The surface covered by the binder was a largely helical patch on a DUF7344 domain-containing protein from Halobacteria, where aromatic and aliphatic side chains lay alongside charged ones. The binder was a 75-residue miniprotein. All structures here were models, and every effect on binding was predicted by scoring their interfaces, with nothing measured.

Target sequence: MSLLQRFKNTVKHSKRRYSASTPSVPPSVAYDLLSNKRRRHIIVYLVEMEGPITDAGEIADYLASIGDDRKSAYISNIQQQLPRLSEAGVIDYDSRQKTVRPLAPLDAVYSAHRAVERALD

Starting binder sequence: SNDEEIAELQKEMQELKDSMPPALKERLKKSLAAIEEYIEKLLAQGTEEAKEEAIALYKIVISYGEDKIEEFRQQ

The predicted pose of the binder on its target:
């Protein structure tokens, strides 16, 4: 991917985010959220998706597209992963509608994820 | 206790490295050494807060390392 394409992708994602004054997430919480493979992929999807809202089904479709088992992923999302992300304050999860809205602190978790990827590349 | 958890994670870290295919282990050698050096500096501070950060970093490195092994074997 060229530098220009990375810049365009960064600008595209930043249109959904609030200013730098947005509350951060404690480092220990961010690391805990990143310690699970499926949850890492959910975080990446939520930051990189277009639009302000998605649902557990679309997230499961994404996870399946990258090699996960869709049924297991969907059950895990609604029972464990989305509630855990919501409790940490990084998403708004409506468990009745199964809808998910990323919140601004998620960007801090995503930044931590990219730092770990760079350290281990 | 944090000390007990750190000792267990150090074992898991060594097991992770021992399970890496040799080519992958060589590729990640500098990165893993740098991360482990940072963790050692945290532990040298001796505070419970630094120990908690070290625990969290061990867990991340082990989890990402397991992903790297799986990706490598899928090639």
């Amino acid at each position: 991917m060229s530098l220009l394409q990375r810049f365009k992708n960064t600008v595209k994602h930043s249109k959904r985010r609030y200013s730098a004054s947005t509350p951060s997430v404690p480092p220990s919480v961010a690391y805990d959220l990143l310690s699970n493979k499926r949850r890492r992929h959910i975080i990446v999807y939520l930051v990189e998706m277009e639009g302000p809202i998605t649902d557990a089904g679309e997230i499961a479709d994404y996870l399946a597209s990258i090699g996960d088992d869709r049924k297991s992923a969907y059950i895990s999302n609604i029972q464990q992963q989305l509630p855990r992300l919501s409790e940490a304050g990084v998403i708004d999860y409506d468990s009745r509608q199964k809808t998910v809205r990323p919140l601004a602190p998620l960007d801090a978790v995503y930044s931590a994820h990219r730092a770990v990827e760079r350290a281990l590349d | 206790s944090n000390d007990e958890e750190i000792a267990e994670l150090q074992k898991e870290m060594q097991e992770l490295k021992d399970s890496m295919p040799p080519a992958l282990k060589e590729r990640l050698k500098k990165s893993l050494a740098a991360i482990e050096e940072y963790i050692e500096k945290l532990l040298a501070q001796g505070t419970e807060e630094a120990k908690e950060e070290a625990i969290a970093l061990y867990k991340i490195v082990i989890s990402y390392g397991e992903d790297k092994i799986e990706e490598f074997r899928q090639q």

At the start, the binder's second helix set Leu28 and Ile35 against target Leu120, while its Ser31 hydrogen-bonded to the backbone of target Ala119. Along its third helix, Glu53, Ala56, Leu57 and Ile60 gathered around target Tyr31, and Ser63, Tyr64 and Asp67 met target Arg40 and its neighbors. Each step edited the best design so far and was compared with it.

Step 1 changed the binder's tyrosine 64 to phenylalanine, and the calculation strongly disfavored it. The tyrosine had rested against target Arg40, His113, Val116 and Leu120 and hydrogen-bonded to His113. With phenylalanine, the binder could not be placed reliably. Since the two residues differ only by a hydroxyl, the missing hydrogen bond was a plausible cause. The starting design was retained.

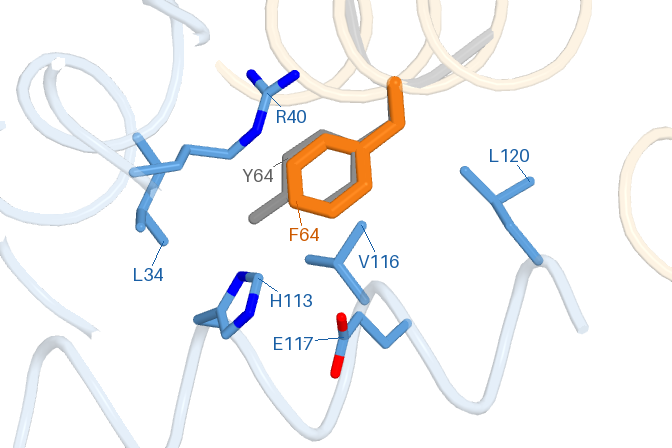
Tyrosine 64 to phenylalanine, overlaid on the earlier pose near target Arg40, His113, Val116 and Leu120, with the old side chain gray, the new one orange and target residues blue. The close-ups each come from a single predicted structure, whose polar contacts are dashed; the text follows the consensus of the predictions, so the two can differ.

In step 2, isoleucine 60 to valine increased predicted affinity greatly. Isoleucine had touched target Tyr31 and Val116; valine, one carbon smaller, kept Tyr31 and met target Leu34 in place of Val116. The third helix may have settled differently on this hydrophobic patch, although the exchange hardly explained so large a gain. This became the best design so far.

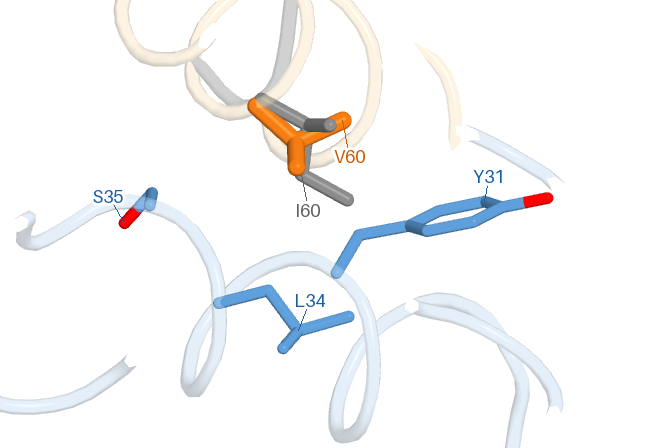
Isoleucine 60 to valine by target Tyr31, Leu34 and Ser35, with the old binder overlaid on the new pose.

Step 3, alanine 56 to tyrosine, was inferior by the score. Alanine, one turn before binder position 60, lay against target Ser28 and Tyr31. The ring kept both contacts and also reached target Asp32, but it may have been too bulky for a spot where the helix ran close to the target. Alanine stayed.

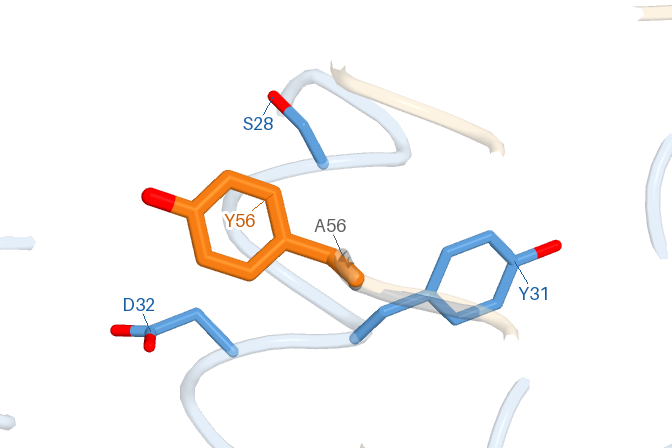
Alanine 56 to tyrosine beside target Ser28, Tyr31 and Asp32.

With tyrosine 64 to aspartate in step 4, the modelled interface deteriorated severely. No dependable binding arrangement emerged. A carboxylate might pair with target Arg40, but aspartate was probably too short and polar to replace a ring covering target Val116 and Leu120, and it would have brought negative charge near target Glu117. The edit was dropped.

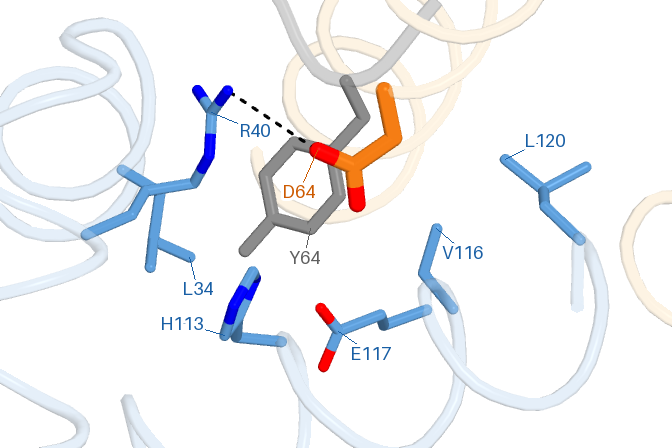
Tyrosine 64 to aspartate among target Arg40, His113, Val116, Glu117 and Leu120.

Step 5 tried tyrosine 64 to tryptophan, which was expected to reduce affinity sharply. The binder's position was again uncertain, leaving no new contacts to interpret. Tryptophan is aromatic and can donate a hydrogen bond, but its wider ring and differently placed donor presumably could not reproduce tyrosine's fit against target His113. Tyrosine remained.

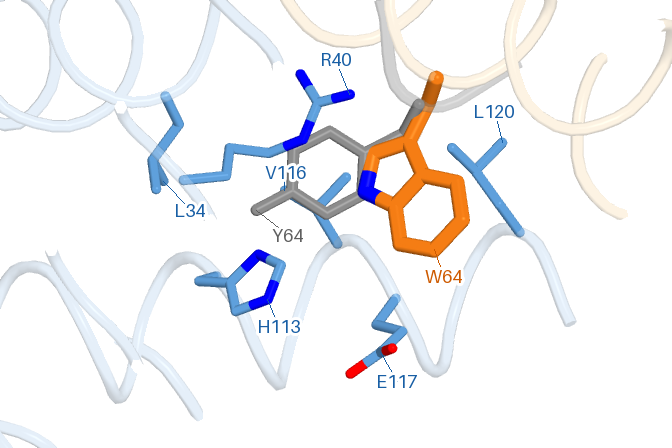
Tyrosine 64 to tryptophan near target Arg40, His113, Val116 and Leu120.

Step 6 repeated tyrosine 64 to phenylalanine, now with Val60 in the binder, and predicted affinity decreased. This time the ring could be located: it kept tyrosine's packing partners and added target Glu117, but made no hydrogen bond to target His113. That supported the inference that the hydroxyl contributed something packing alone could not supply. The edit was set aside.

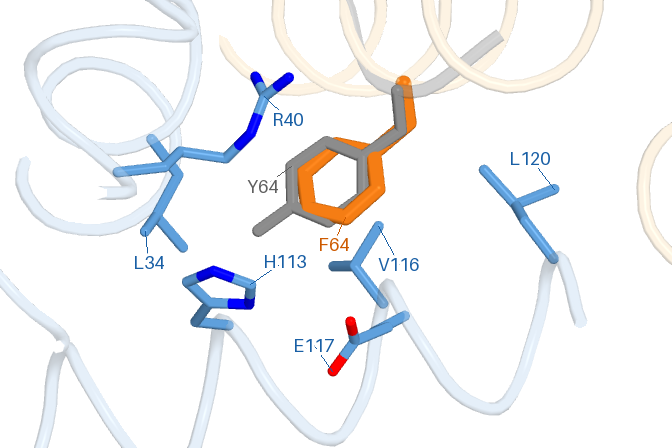
Tyrosine 64 to phenylalanine with target Arg40, His113, Val116, Glu117 and Leu120.

The calculation disfavored step 7, lysine 68 to phenylalanine. At this position, a turn past binder Tyr64, both side chains leaned on target Leu120, and in the variant binder Ser31 touched that leucine too. The contacts did not account for the decline. Lysine, whose hydrocarbon stem can pack while its charged tip stays in water, was kept.

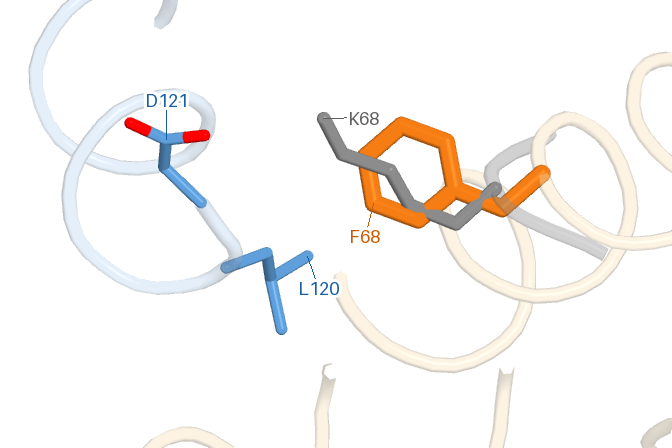
Lysine 68 to phenylalanine next to target Leu120 and Asp121.

Aspartate 67 to glutamate, in step 8, improved the modelled interface. Aspartate had lain against target Lys37 and formed a salt bridge with target Arg40. Glutamate preserved both and added a hydrogen bond to target His41, so its extra methylene seemed to carry the same charge farther into this basic patch. Glu67 joined Val60 in the best design so far.

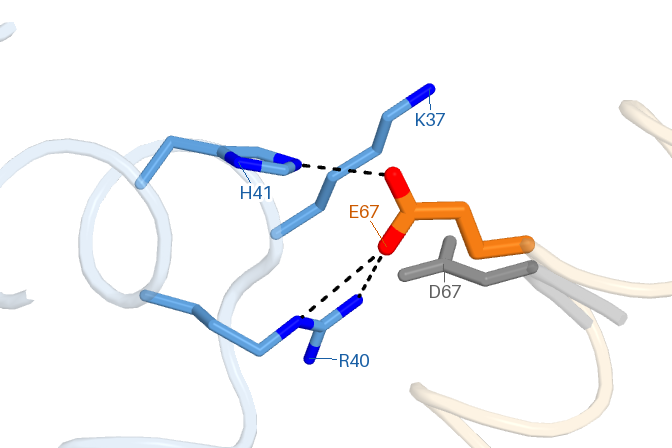
Aspartate 67 to glutamate facing target Lys37, Arg40 and His41.

Step 9 combined tyrosine 64 to lysine with glutamate 67 to aspartate, and the pair was inferior by the score. Lysine still hydrogen-bonded to target His113 and gained a salt bridge to target Glu117, but it put a positive charge close to target Arg40. Aspartate formed salt bridges with target Lys37 and Arg40 while giving up His41. Binder Val60 and Ser63 also stopped packing against target Ser35. The new salt bridges apparently did not make up for these changes, though the cost could not be divided between the edits. Neither was kept.

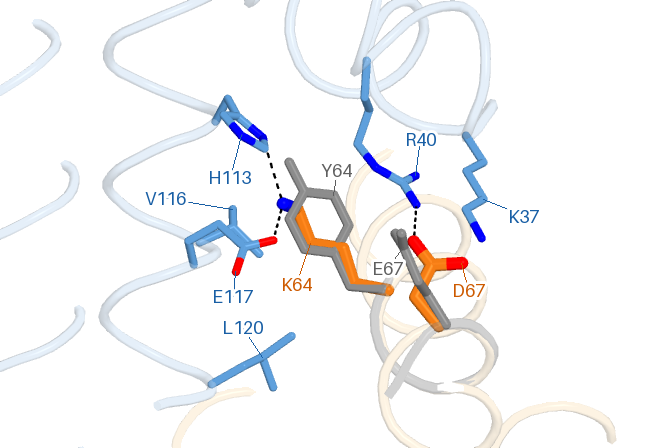
Tyrosine 64 to lysine and glutamate 67 to aspartate near target Lys37, Arg40, His113 and Glu117, with the old binder overlaid on the new pose.

Predicted affinity decreased steeply in step 10, glutamate 67 to arginine. The glutamate's interactions with target Lys37, Arg40 and His41 all disappeared. Arginine found a salt bridge with target Glu117 but sat near the like charge of Arg40, suggesting that this site called for an acid even with an alternative partner in reach. Glutamate stayed.

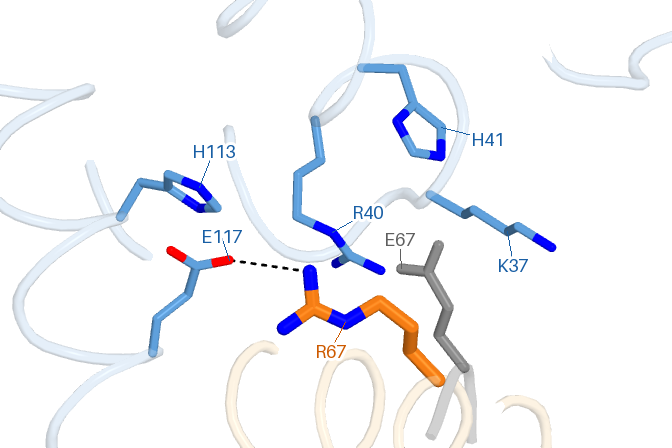
Glutamate 67 to arginine among target Lys37, Arg40, His41 and Glu117.

Step 11, valine 60 to leucine, left predicted affinity essentially unchanged. Both residues touched target Tyr31 and Leu34, and leucine traded target Ser35 for Val116, while binder Glu53 came against Tyr31. Because leucine reached Val116 at no net cost, that contact alone was unlikely to have been isoleucine's drawback. Valine was retained.

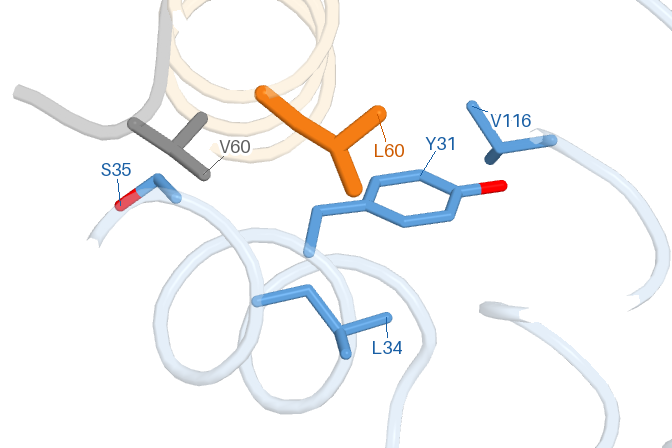
Valine 60 to leucine between target Tyr31, Leu34, Ser35 and Val116.

In step 12, valine 60 to alanine was favored by the calculation. Alanine held on to target Tyr31 and Leu34 and let go of Ser35. Elsewhere, binder Glu53 met target Tyr31, binder Ala56 reached target Asp32, and binder Ser63 gained a backbone hydrogen bond with target Arg40. The benefit may have come from a reseating of the helix that served these neighbors. Ala60 was carried forward.

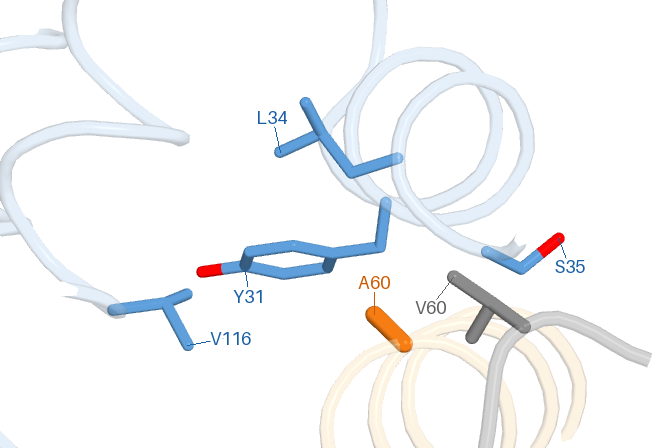
Valine 60 to alanine beside target Tyr31, Leu34, Ser35 and Val116.

Glutamate 52 to lysine, step 13, was about level by the score. This position on the binder's third helix only grazed target Ser28 with either residue, which probably explained why reversing its charge mattered so little. Binder Tyr38 lost contact with target Lys8 without evident cost. The edit was not adopted.

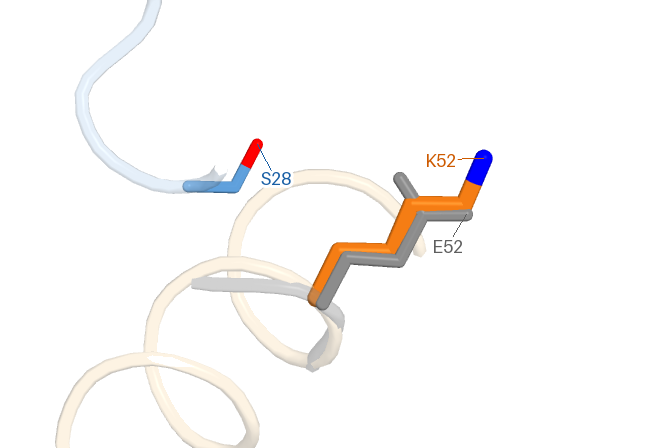
Glutamate 52 to lysine near target Ser28.

Step 14 made the edit glutamate 52 to valine, and the modelled interface neither improved nor deteriorated appreciably. Valine likewise only brushed target Ser28, so a hydrophobic side chain seemed to have little to bury itself against. The best design so far stood.

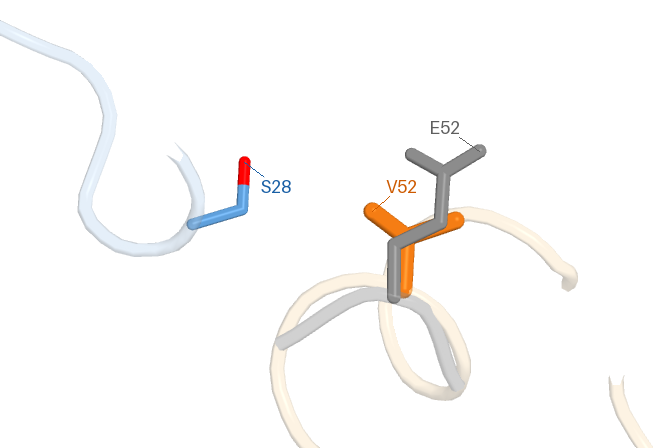
Glutamate 52 to valine near target Ser28.

Step 15 paired alanine 56 to leucine with alanine 60 to proline, which together were expected to reduce affinity greatly. Leucine lost target Asp32 and proline lost target Leu34. On the second helix, binder Ser31 and Leu32 no longer packed against target Leu120, while new contacts formed with target Leu4, Phe7 and Glu117. Proline lacks the amide hydrogen needed within a helix and may have distorted it, but crowding by leucine could also have shifted the binder. Both edits were discarded.

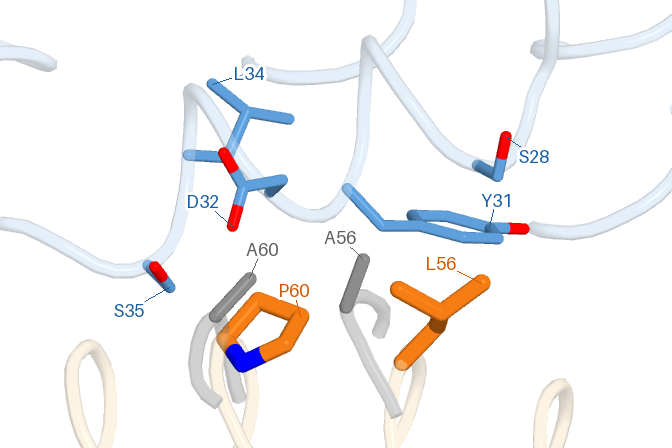
Alanine 56 to leucine and alanine 60 to proline along target Ser28, Tyr31, Asp32 and Leu34.

For step 16, leucine 32 to alanine and alanine 60 to glutamine, the modelled interface deteriorated badly. No trustworthy placement was found. The first edit removed a second-helix side chain that had covered target Leu120, and the second put a polar amide where alanine had met target Tyr31 and Leu34. Either could have been responsible, and neither was carried forward.

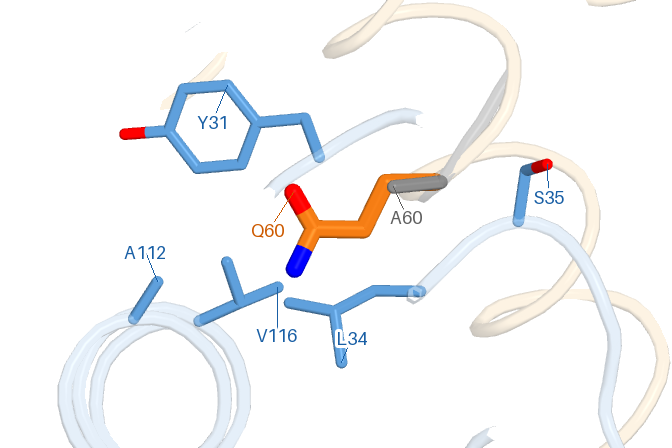
Alanine 60 to glutamine, overlaid on the earlier pose near target Tyr31, Leu34 and Val116.

Step 17 joined glutamate 52 to alanine with alanine 60 to tyrosine, and predicted affinity increased. Binder Ala52 remained on the fringe by target Ser28. Binder Tyr60 kept target Tyr31 and Leu34, extended across Ser35, Arg40, His113 and Val116, and hydrogen-bonded to His113, while binder Tyr64 gave up its own bond to that histidine. Binder Leu28 also came against target Leu120. The tyrosine was the likelier source of the gain, given the earlier indifference at position 52, but it was not tested alone. Position 60 evidently had room for a large side chain of suitable shape. Both edits entered the best design so far.

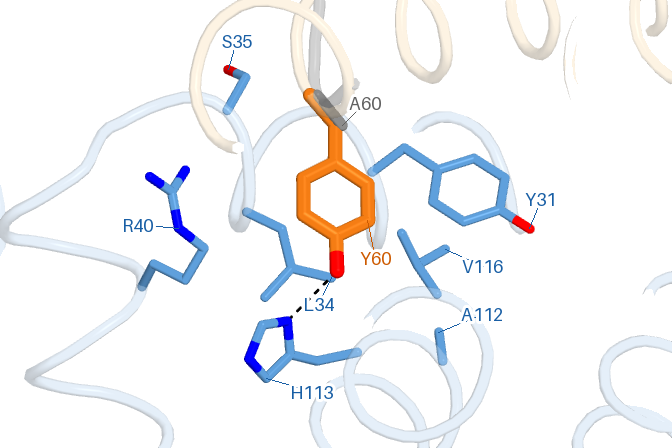
Alanine 60 to tyrosine with target Tyr31, Leu34, Ser35, Arg40, His113 and Val116.

Step 18, tyrosine 60 to leucine with tyrosine 64 to phenylalanine, was far inferior by the score. Leucine retained target Tyr31, Leu34 and Val116 but lost Ser35, Arg40 and His113. Phenylalanine packed much as the tyrosine had, adding target Val116. The binder's second helix also lost contacts with target Leu3, Leu4 and Phe7. Neither position could now hydrogen-bond to His113, a plausible part of the decline, though the edits were not separated. Both tyrosines were kept.

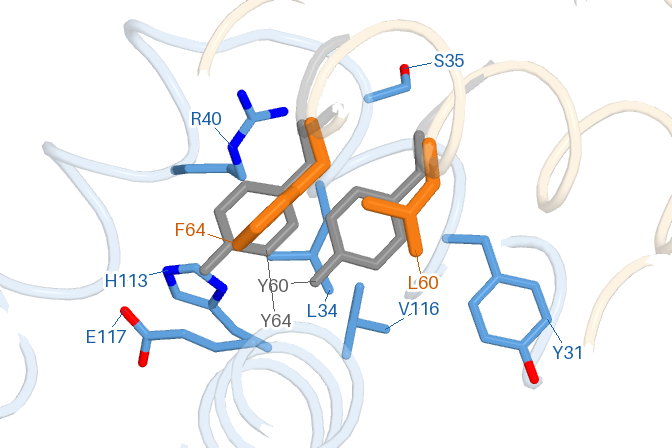
Tyrosine 60 to leucine and tyrosine 64 to phenylalanine near target Tyr31, Leu34, Arg40, His113 and Val116.

The best design overall came from step 17. It differed from the start by glutamate 52 to alanine, isoleucine 60 to tyrosine and aspartate 67 to glutamate. Its interface was modelled with confidence, and its predicted affinity was far higher than the starting binder's.

Final binder sequence: SNDEEIAELQKEMQELKDSMPPALKERLKKSLAAIEEYIEKLLAQGTEEAKAEAIALYKYVISYGEEKIEEFRQQ

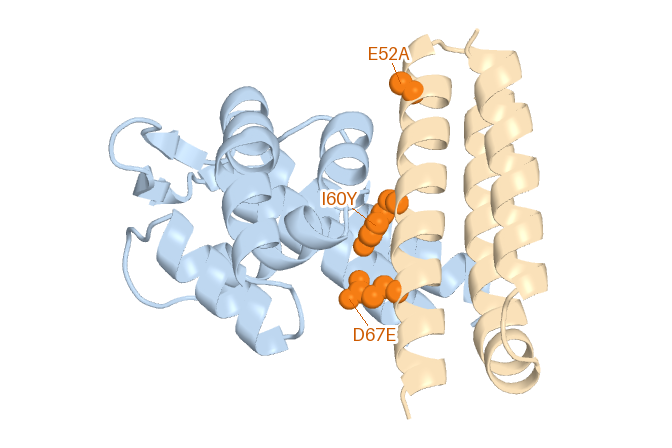
The whole final complex, with the target pale blue, the binder pale orange and the side chains that differ from the start as orange spheres.

For this target, the predictions favored an interface carried by binder positions 60, 64 and 67. At 60, the best design had a tyrosine spanning target Tyr31, Leu34 and Val116 and hydrogen-bonding to His113. Alanine was the preferred aliphatic residue there, ahead of valine and leucine, with isoleucine well behind, so size alone was no guide. At 64, no replacement matched tyrosine lying against target Arg40, His113 and Leu120. Every design that became the best offered His113 a tyrosine hydroxyl from one of these two positions. At 67, the calculation preferred an acid for target Lys37, Arg40 and His41, ideally glutamate with its longer reach.

Around that core, the favored model kept a small alanine at binder position 56, lysine at 68, and Ser63 hydrogen-bonded to target Ser35 and Arg40. Binder Leu28, Leu32 and Ile35 covered target Leu120, although none was tested alone, and position 52 appeared tolerant. The predictions argued against aromatic rings at 56 or 68, against phenylalanine, tryptophan or aspartate at 64, and against positive charge close to target Arg40. Proline or glutamine at 60, leucine at 56 and alanine at 32 also warranted caution, though each was disfavored only as part of a pair.